Mutating a minibinder against an Alicyclobacillus DinB family protein

The target was a DinB family protein from Alicyclobacillus, or possibly one domain of it. Its binding site combined helices bearing histidines and aromatic side chains with neighbouring loops and short strands.

Target sequence: MNDVQQFVQHWWSHRQVLSELLQAIPEDKADFRPWEKAMSVTELAMHIASSAYKFVDSVANGRFEPGWDRPQAETLADARRILDEYTTKTRARLESLTPANLTDIVDGQAVFGFSAPGSVFLASALDHEIHHKGQLFVYARMAGAESVPFFSKR

The starting binder was an 86-residue helical design: MSSEEEYKEEAKEWLEDFIEQLEDRLENVGDDDSDEADIIKSFFSSMANHLKQVIRLLEKASGENFEELADYIDILRSAYSQFFSR

Computed backbone of the complex, before any changes:
Amino acid sequence: MNDVQQFVQHWWSHRQVLSELLQAIPEDKADFRPWEKAMSVTELAMHIASSAYKFVDSVANGRFEPGWDRPQAETLADARRILDEYTTKTRARLESLTPANLTDIVDGQAVFGFSAPGSVFLASALDHEIHHKGQLFVYARMAGAESVPFFSKR
Amino acid sequence: MSSEEEYKEEAKEWLEDFIEQLEDRLENVGDDDSDEADIIKSFFSSMANHLKQVIRLLEKASGENFEELADYIDILRSAYSQFFSR
């Protein structure tokens, strides 16, 4: 199994849990925020989905450009559907990568002020998703979820 | 001191300086909660962690492993030189 396939398995083990967390949150808690300026449940889910795709797409393109689409979801049903769409296209994009994409320098100048190997961009995407997924675990409990999954798929 | 040992000292100092600059910028982002700041925090942290791993590998490297790692570090130094010059 090459380094890309190893990354995809690792990312998948966390993404599956993210999907399960959204299913565990009560349907009427789409707009829940733990404090006034926090993202809502749906905003947090959409942030994770869109930012992960942006990192992965940027590695495939060889450049991380400013700006990316941030989808909006009014309901948890919409958020789950959009997360599924992003999960599908992010996985497809990841699976299109080769080992060269991980070692080749990706242009990060416009946003980060320097360029780095594609592997650093992918590590950032996964670390960022795991960080925010950790927040979503807290959200789920505060919103009234009776149980939550383990933090990664074994 | 051998030339391998001299390289290791010089490269480690360069790597540590890069890490320090990344960590200083992370501190300067502060409480900015924007999507851009959030992404920058993640990216700078990942790069710093990568560089720390490179230092640990460099400290243990010898022979062919040293040569391969030195080549990689030279690539990073070339890419990072543009960062400092801007």
């Amino acid at each position: 199994m090459n380094d890309v396939q190893q990354f995809v398995q690792h990312w998948w083990s966390h993404r599956q849990v993210l999907s399960e967390l959204l299913q565990a949150i009560p349907e009427d808690k789409a707009d829940f925020r733990p404090w006034e300026k926090a993202m809502s449940v749906t905003e947090l889910a959409m942030h994770i989905a869109s930012s992960a795709y942006k990192f992965v797409d940027s590695v495939a393109n060889g450049r991380f450009e400013p700006g990316w689409d941030r989808p909006q979801a009014e309901t948890l049903a919409d958020a789950r559907r959009i997360l599924d769409e992003y999960t599908t296209k992010t996985r497809a994009r990841l699976e299109s990568l080769t080992p060269a994409n991980l070692t080749d320098i990706v242009d990060g100048q416009a946003v980060f002020g320097f360029s780095a190997p594609g592997s650093v961009f992918l590590a950032s995407a996964l670390d960022h998703e795991i960080h925010h997924k950790g927040q979503l675990f807290v959200y789920a409990r505060m919103a009234g979820a009776e149980s939550v999954p383990f933090f990664s798929k074994r | 001191m051998s030339s391998e040992e001299e390289y290791k000292e010089e490269a480690k100092e360069w790597l540590e300086d890069f890490i320090e600059q990344l960590e200083d910028r992370l501190e300067n982002v502060g409480d900015d909660d924007s999507d851009e700041a959030d992404i920058i925090k993640s990216f700078f942290s990942s790069m710093a962690n990568h560089l720390k791993q490179v230092i640990r590998l460099l400290e243990k490297a010898s022979g062919e492993n040293f040569e391969e790692l030195a080549d990689y570090i030279d690539i990073l130094r070339s890419a990072y030189s543009q960062f400092f010059s801007r």

Every structure and verdict here reflected a computer prediction of the interface, with nothing measured at the bench. Each round mutated the baseline, meaning the best binder up to that point.

1. Changing alanine 79 to glycine improved predicted target engagement over the starting baseline. In the binder's third helix, Ala79 had only grazed target Ser115, whereas Gly79 made a backbone hydrogen bond to target Gln109. Removing the methyl group probably allowed a closer approach. Binder Asp35 also gained a hydrogen bond to target His47, although binder Leu76 left target Pro117. Gly79 was carried forward.

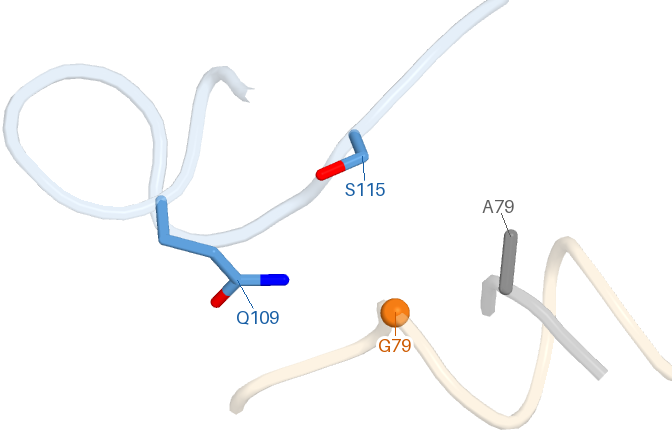
Alanine 79 to glycine near target Gln109 and Ser115, with the old side chain gray, the new one orange and target residues blue. Throughout, dashed lines are the polar contacts of just the one model drawn; only those that persist from model to model count as bonds in the text.

2. Serine 42 to tyrosine plus phenylalanine 44 to aspartate, both in the second helix, yielded a looser predicted binder. Tyr42 lay against target Ser124, Asp127, His128 and His131 but lacked the serine's hydrogen bonds to Ser124. Asp44 hardly reached target Phe114, where the old ring had nestled against both Phe112 and Phe114. A charge seemed ill suited to that greasy patch, though either mutation could have been responsible.

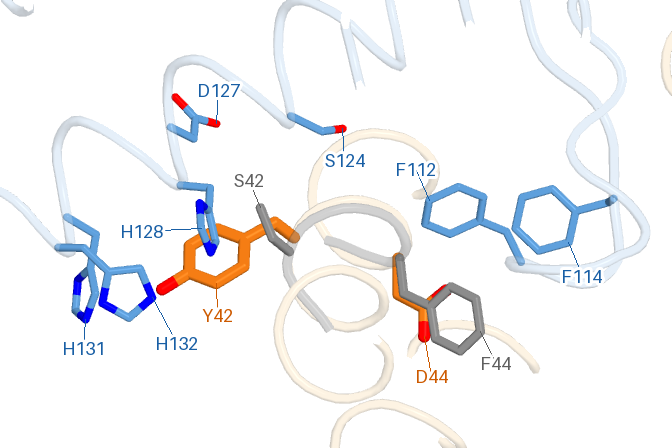
Serine 42 to tyrosine and phenylalanine 44 to aspartate, with target Phe112, Phe114, Ser124 and His128.

3. Under phenylalanine 43 to leucine, modelled binding was far worse. This second-helix ring had sat among target Phe112, Phe114, Val120 and Phe121. Leucine still reached the phenylalanines but lost Val120, and binder Phe44 slipped off target Phe112. The pocket apparently needed a large, flat ring as well as hydrophobicity.

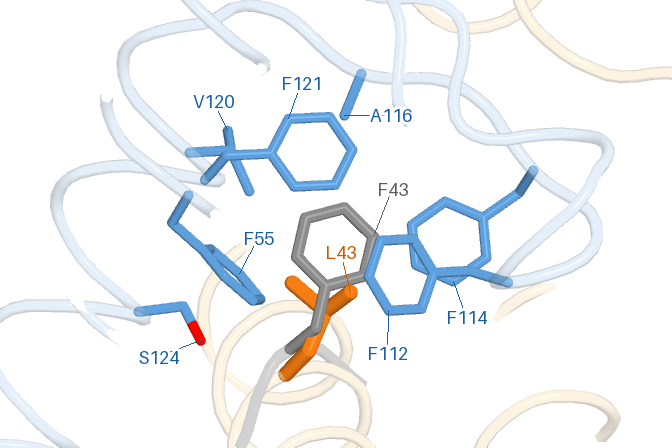
Phenylalanine 43 to leucine among target Phe112, Phe114, Val120 and Phe121.

4. Applied together, phenylalanine 18 to tryptophan, aspartate 35 to tyrosine and glutamate 36 to isoleucine were predicted to be highly detrimental. No reliable binding arrangement emerged. In the baseline, first-helix Phe18 had touched target Phe114, Asp35 had bonded to target His47 and Arg70, and Glu36 had brushed target Trp68 and Val111. Tyrosine could not have kept the salt bridge to Arg70, but the blame could not be assigned.

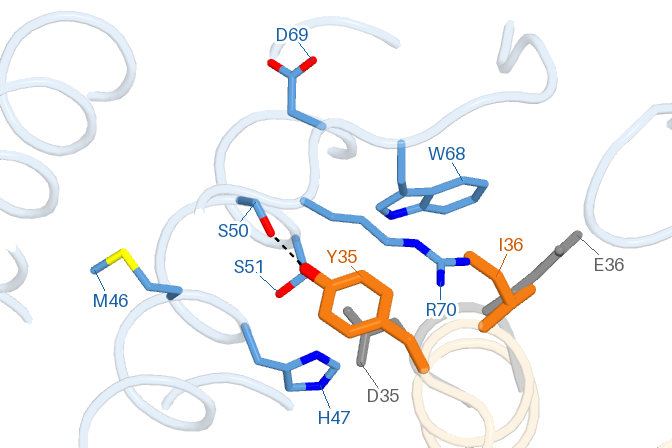
Aspartate 35 to tyrosine and glutamate 36 to isoleucine near target His47, Trp68 and Arg70.

5. The form with phenylalanine 43 to serine and phenylalanine 44 to methionine was expected to grip the target far less tightly. Ser43 added a hydrogen bond to target Ser124 but lost Phe114 and Val120, while Met44 kept only target Phe114. Binder Gly79 also lost its bond to target Gln109. As in round 3, shrinking residue 43 probably left the pocket underfilled, though Met44 may have contributed.

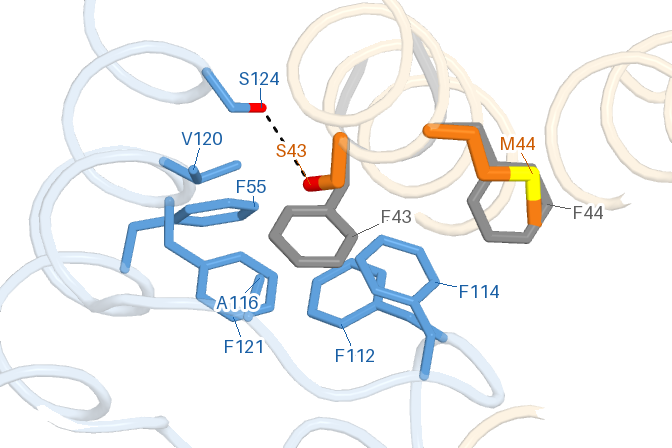
Phenylalanine 43 to serine and phenylalanine 44 to methionine, with target Phe112, Phe114, Phe121 and Ser124.

6. Phenylalanine 18 to tryptophan, on its own, sharply reduced predicted engagement. Phe18 had rested on target Phe114, but Trp18 found no lasting contact, and binder Asp35 lost its hydrogen bond to target His47. The larger ring may not have fitted between the binder's helices and the target loop. This mutation could therefore have accounted for much of the loss in round 4.

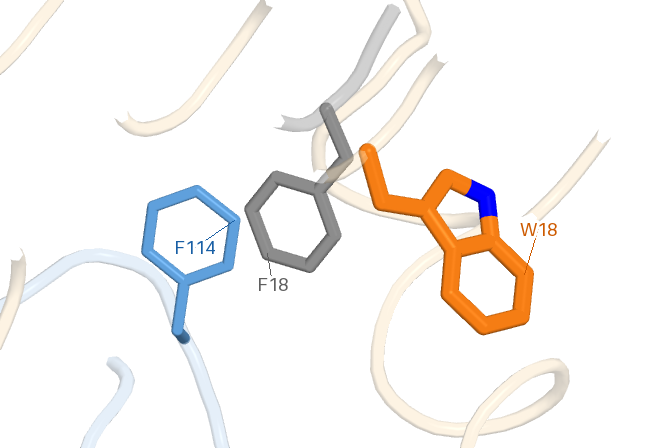
Phenylalanine 18 to tryptophan beside target Phe114.

7. Histidine 50 to phenylalanine yielded a much looser binder in the prediction. His50, in the second helix, had leaned on target Val120, and the mutant could not be placed on the target with confidence. Phenylalanine would ordinarily suit a valine neighbour, so the contacts did not explain this result.

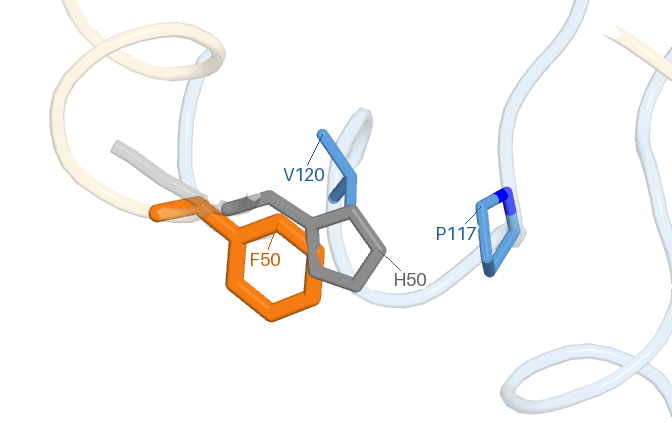
Histidine 50 to phenylalanine near target Pro117 and Val120.

8. With glutamate 36 to glycine, isoleucine 40 to histidine and histidine 50 to glutamine, computed binding was far worse. The model found no dependable placement. Ile40 had covered target Val111 and Phe112, a nonpolar surface that histidine probably suited less well. Glycine may have loosened the second helix, and glutamine removed the ring beside target Val120, but these effects were inseparable.

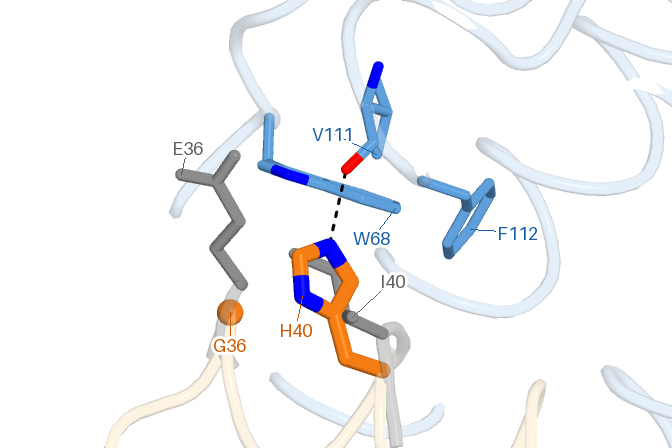
Isoleucine 40 to histidine and glutamate 36 to glycine near target Trp68, Val111 and Phe112.

9. Glutamate 36 to isoleucine, serine 42 to asparagine and isoleucine 75 to leucine were together predicted to be very harmful to binding. The bound arrangement was again uncertain. Ser42 had fitted against target Ser124 and His128, where asparagine may have been too large. Third-helix Ile75 had met target Ile105, and Glu36 had been peripheral. No single culprit could be identified.

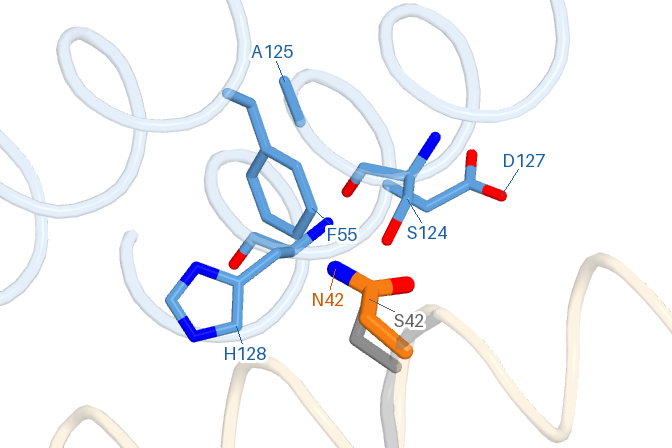
Serine 42 to asparagine, overlaid on the baseline pose, near target Ser124, Asp127 and His128.

10. The form with aspartate 35 to glutamate and serine 46 to valine gripped the target more tightly in the model. Glu35 kept the salt bridge to target Arg70 and still touched His47, though without the hydrogen bond. Ser46 had touched only target Ser124, while Val46 also covered Val120 and Ala123. That nonpolar packing plausibly outweighed the loss of some hydrogen bonding from binder Ser42 and Phe43 to target Ser124. Neither mutation was tested alone, and both joined the baseline.

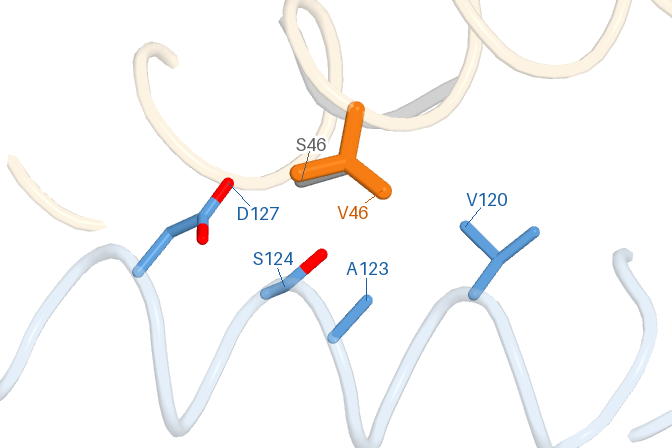
Serine 46 to valine beside target Val120, Ala123, Ser124 and Asp127.

11. Isoleucine 75 to tryptophan with phenylalanine 84 to tryptophan greatly reduced predicted engagement. No trustworthy complex resulted. Ile75 had lain against target Ile105, while Phe84 had made no consistent target contact. The bulkier rings may have crowded the interface or disturbed the seating of the binder's third helix.

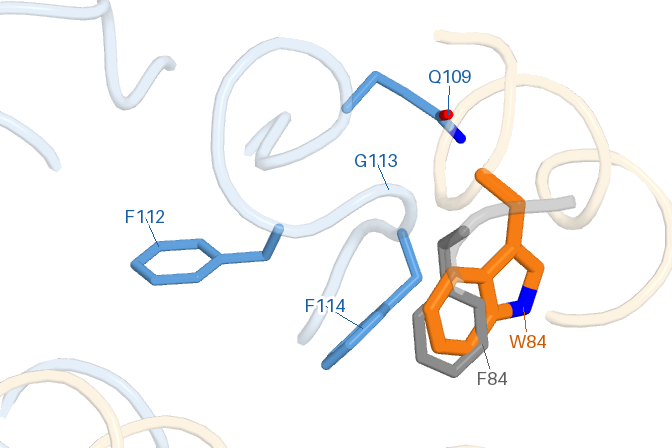
Phenylalanine 84 to tryptophan, overlaid on the baseline pose, near target Gln109, Phe112 and Phe114.

12. Aspartate 38 to arginine plus phenylalanine 84 to glutamine gave a far looser predicted binder. Its position on the target was unresolved. Second-helix Asp38 had hydrogen-bonded to target His47, His128 and His132, and a long, positive side chain seemed a poor substitute for that compact acceptor. Phe84 had no stable target contact to lose, but its replacement might have affected the binder's fold.

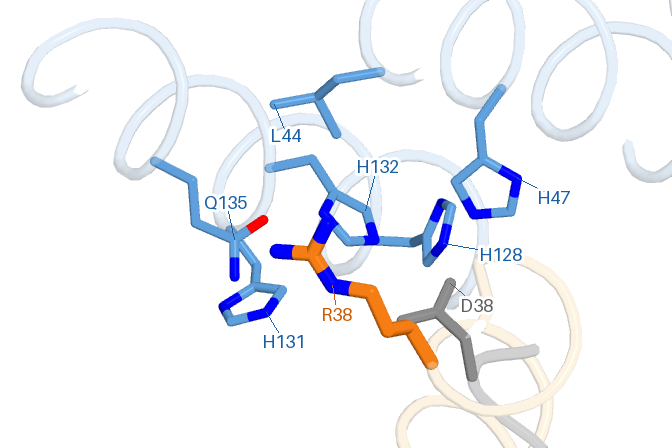
Aspartate 38 to arginine, overlaid on the baseline pose, among target His47, His128 and His132.

13. Under phenylalanine 44 to tryptophan, glycine 79 to proline and tyrosine 80 to alanine, modelled binding was much worse. Trp44 stayed on target Phe114 and swapped packing against Phe112 for a hydrogen bond to its backbone. Pro79 lost the glycine's backbone bonds to target Gln109 and Ser115, and Ala80 lost the tyrosine's light contacts nearby. Binder Val46 also left target Val120 and Ala123. Proline, which lacks a backbone NH and bends helices, was a likely but unproven cause.

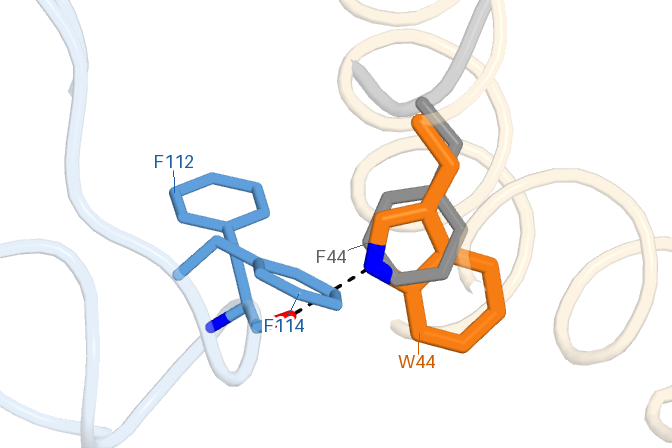
Phenylalanine 44 to tryptophan beside target Phe112 and Phe114.

14. Applied to this binder, tyrosine 72 to histidine was predicted to be detrimental. Both third-helix rings rested on target Pro117, so no lost contact explained the decline. The smaller, more polar histidine may simply have covered the proline less well.

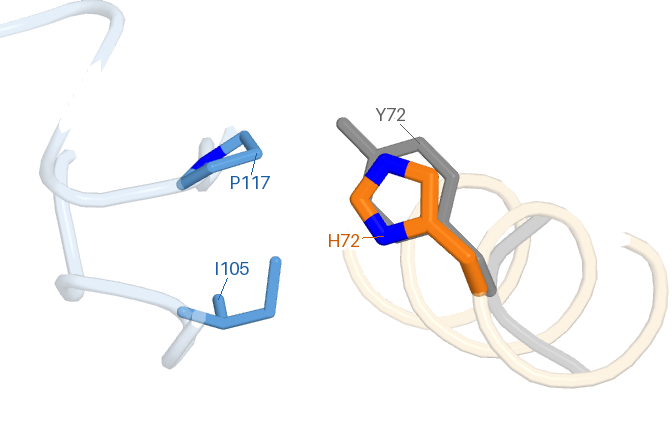
Tyrosine 72 to histidine near target Ile105 and Pro117.

15. The form with phenylalanine 18 to leucine and aspartate 38 to isoleucine had a far weaker predicted grip. Leu18 still met target Phe114, but Ile38 lost the histidine hydrogen bonds and only skimmed target His128. The binder shifted, and its Glu35 lost the salt bridge to target Arg70. Together with round 12, this suggested that Asp38 anchored the pose, although it was never mutated alone.

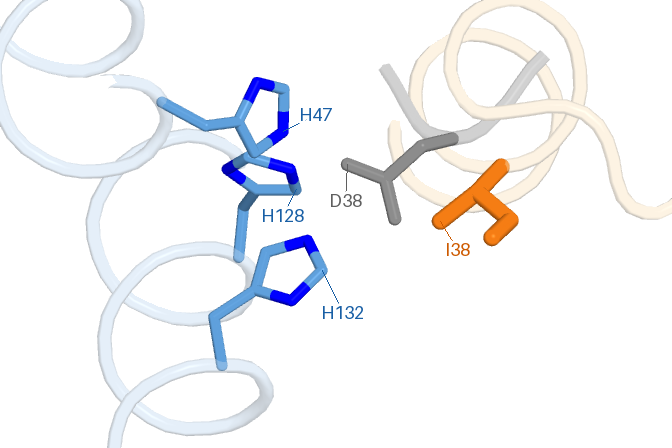
Aspartate 38 to isoleucine near target His47, His128 and His132.

16. Serine 42 to threonine, phenylalanine 44 to tyrosine and asparagine 49 to arginine together improved predicted engagement. Thr42 sat against target Ser124 and His128, without the serine's bond to the Ser124 backbone. Tyr44 kept the packing on target Phe112 and Phe114 and added a hydrogen bond to the Phe112 backbone. Where Asn49 had made no regular contact, Arg49 formed a salt bridge with target Asp127. Adding polar bonds while preserving the aromatic core probably helped, though the credit could not be divided. All three were kept.

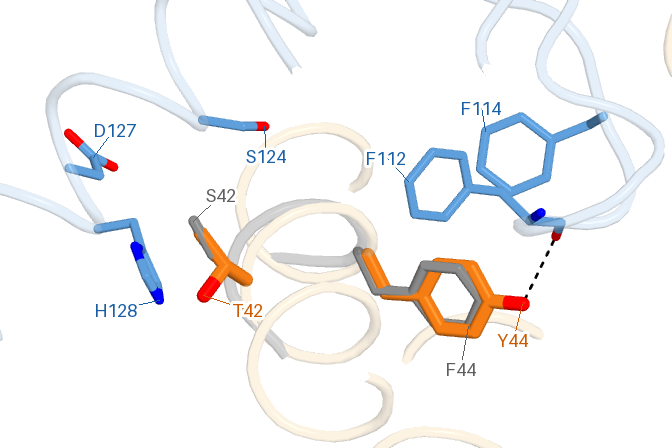
Phenylalanine 44 to tyrosine and serine 42 to threonine, with target Phe112, Phe114, Ser124 and His128.

17. Glutamate 36 to aspartate yielded a binder predicted to be about equivalent to the baseline. Glu36 had rested on target Trp68, whereas Asp36 formed a salt bridge with target Arg70. The exchange apparently balanced out, perhaps because binder Glu35 already paired with that arginine. The baseline kept Glu36.

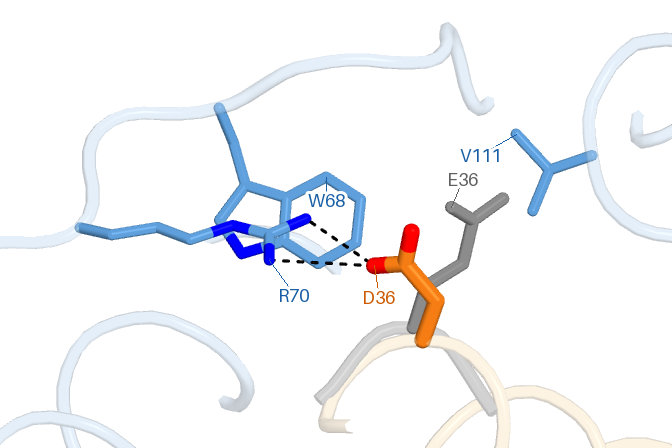
Glutamate 36 to aspartate near target Trp68, Arg70 and Val111.

The best design was the one from round 16, carrying Glu35, Thr42, Tyr44, Val46, Arg49 and Gly79. Its interface was confidently modelled, and its predicted binding was far better than that of the start.

Final sequence: MSSEEEYKEEAKEWLEDFIEQLEDRLENVGDDDSEEADIIKTFYSVMARHLKQVIRLLEKASGENFEELADYIDILRSGYSQFFSR

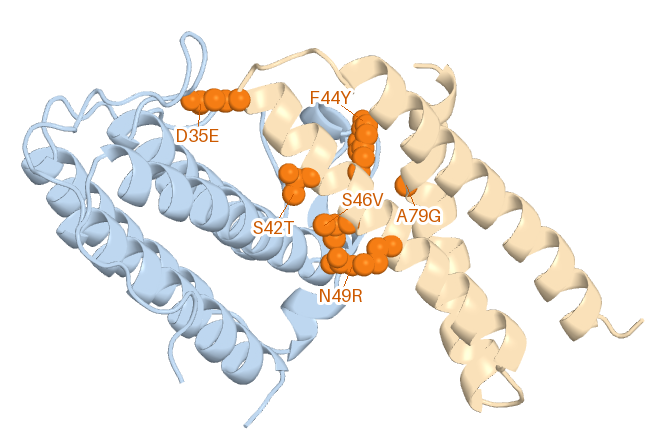
The final complex, with the target pale blue, the binder pale orange and side chains that differ from the start as orange spheres.

Overall, the predictions favored a binder whose second helix laid a hydrophobic face on target Phe112, Phe114, Val120 and Phe121. Binder Phe43 filled the centre, flanked by Ile39, Ile40, Tyr44, Val46 and Met47. Around that core, they favored an aspartate at binder position 38 for the target histidines, an acid at 35 for target Arg70 and an arginine at 49 for target Asp127. A small serine or threonine suited 42, glycine suited 79, and either acid served at 36. Several of these preferences rested on combined mutations.

The clearest things to avoid, each predicted to hurt on its own, were leucine at binder position 43, tryptophan at 18, phenylalanine at 50 and histidine at 72. With less certainty, the predictions also argued against replacing Asp38, putting a charge at 44, or introducing tryptophan or proline into the third helix.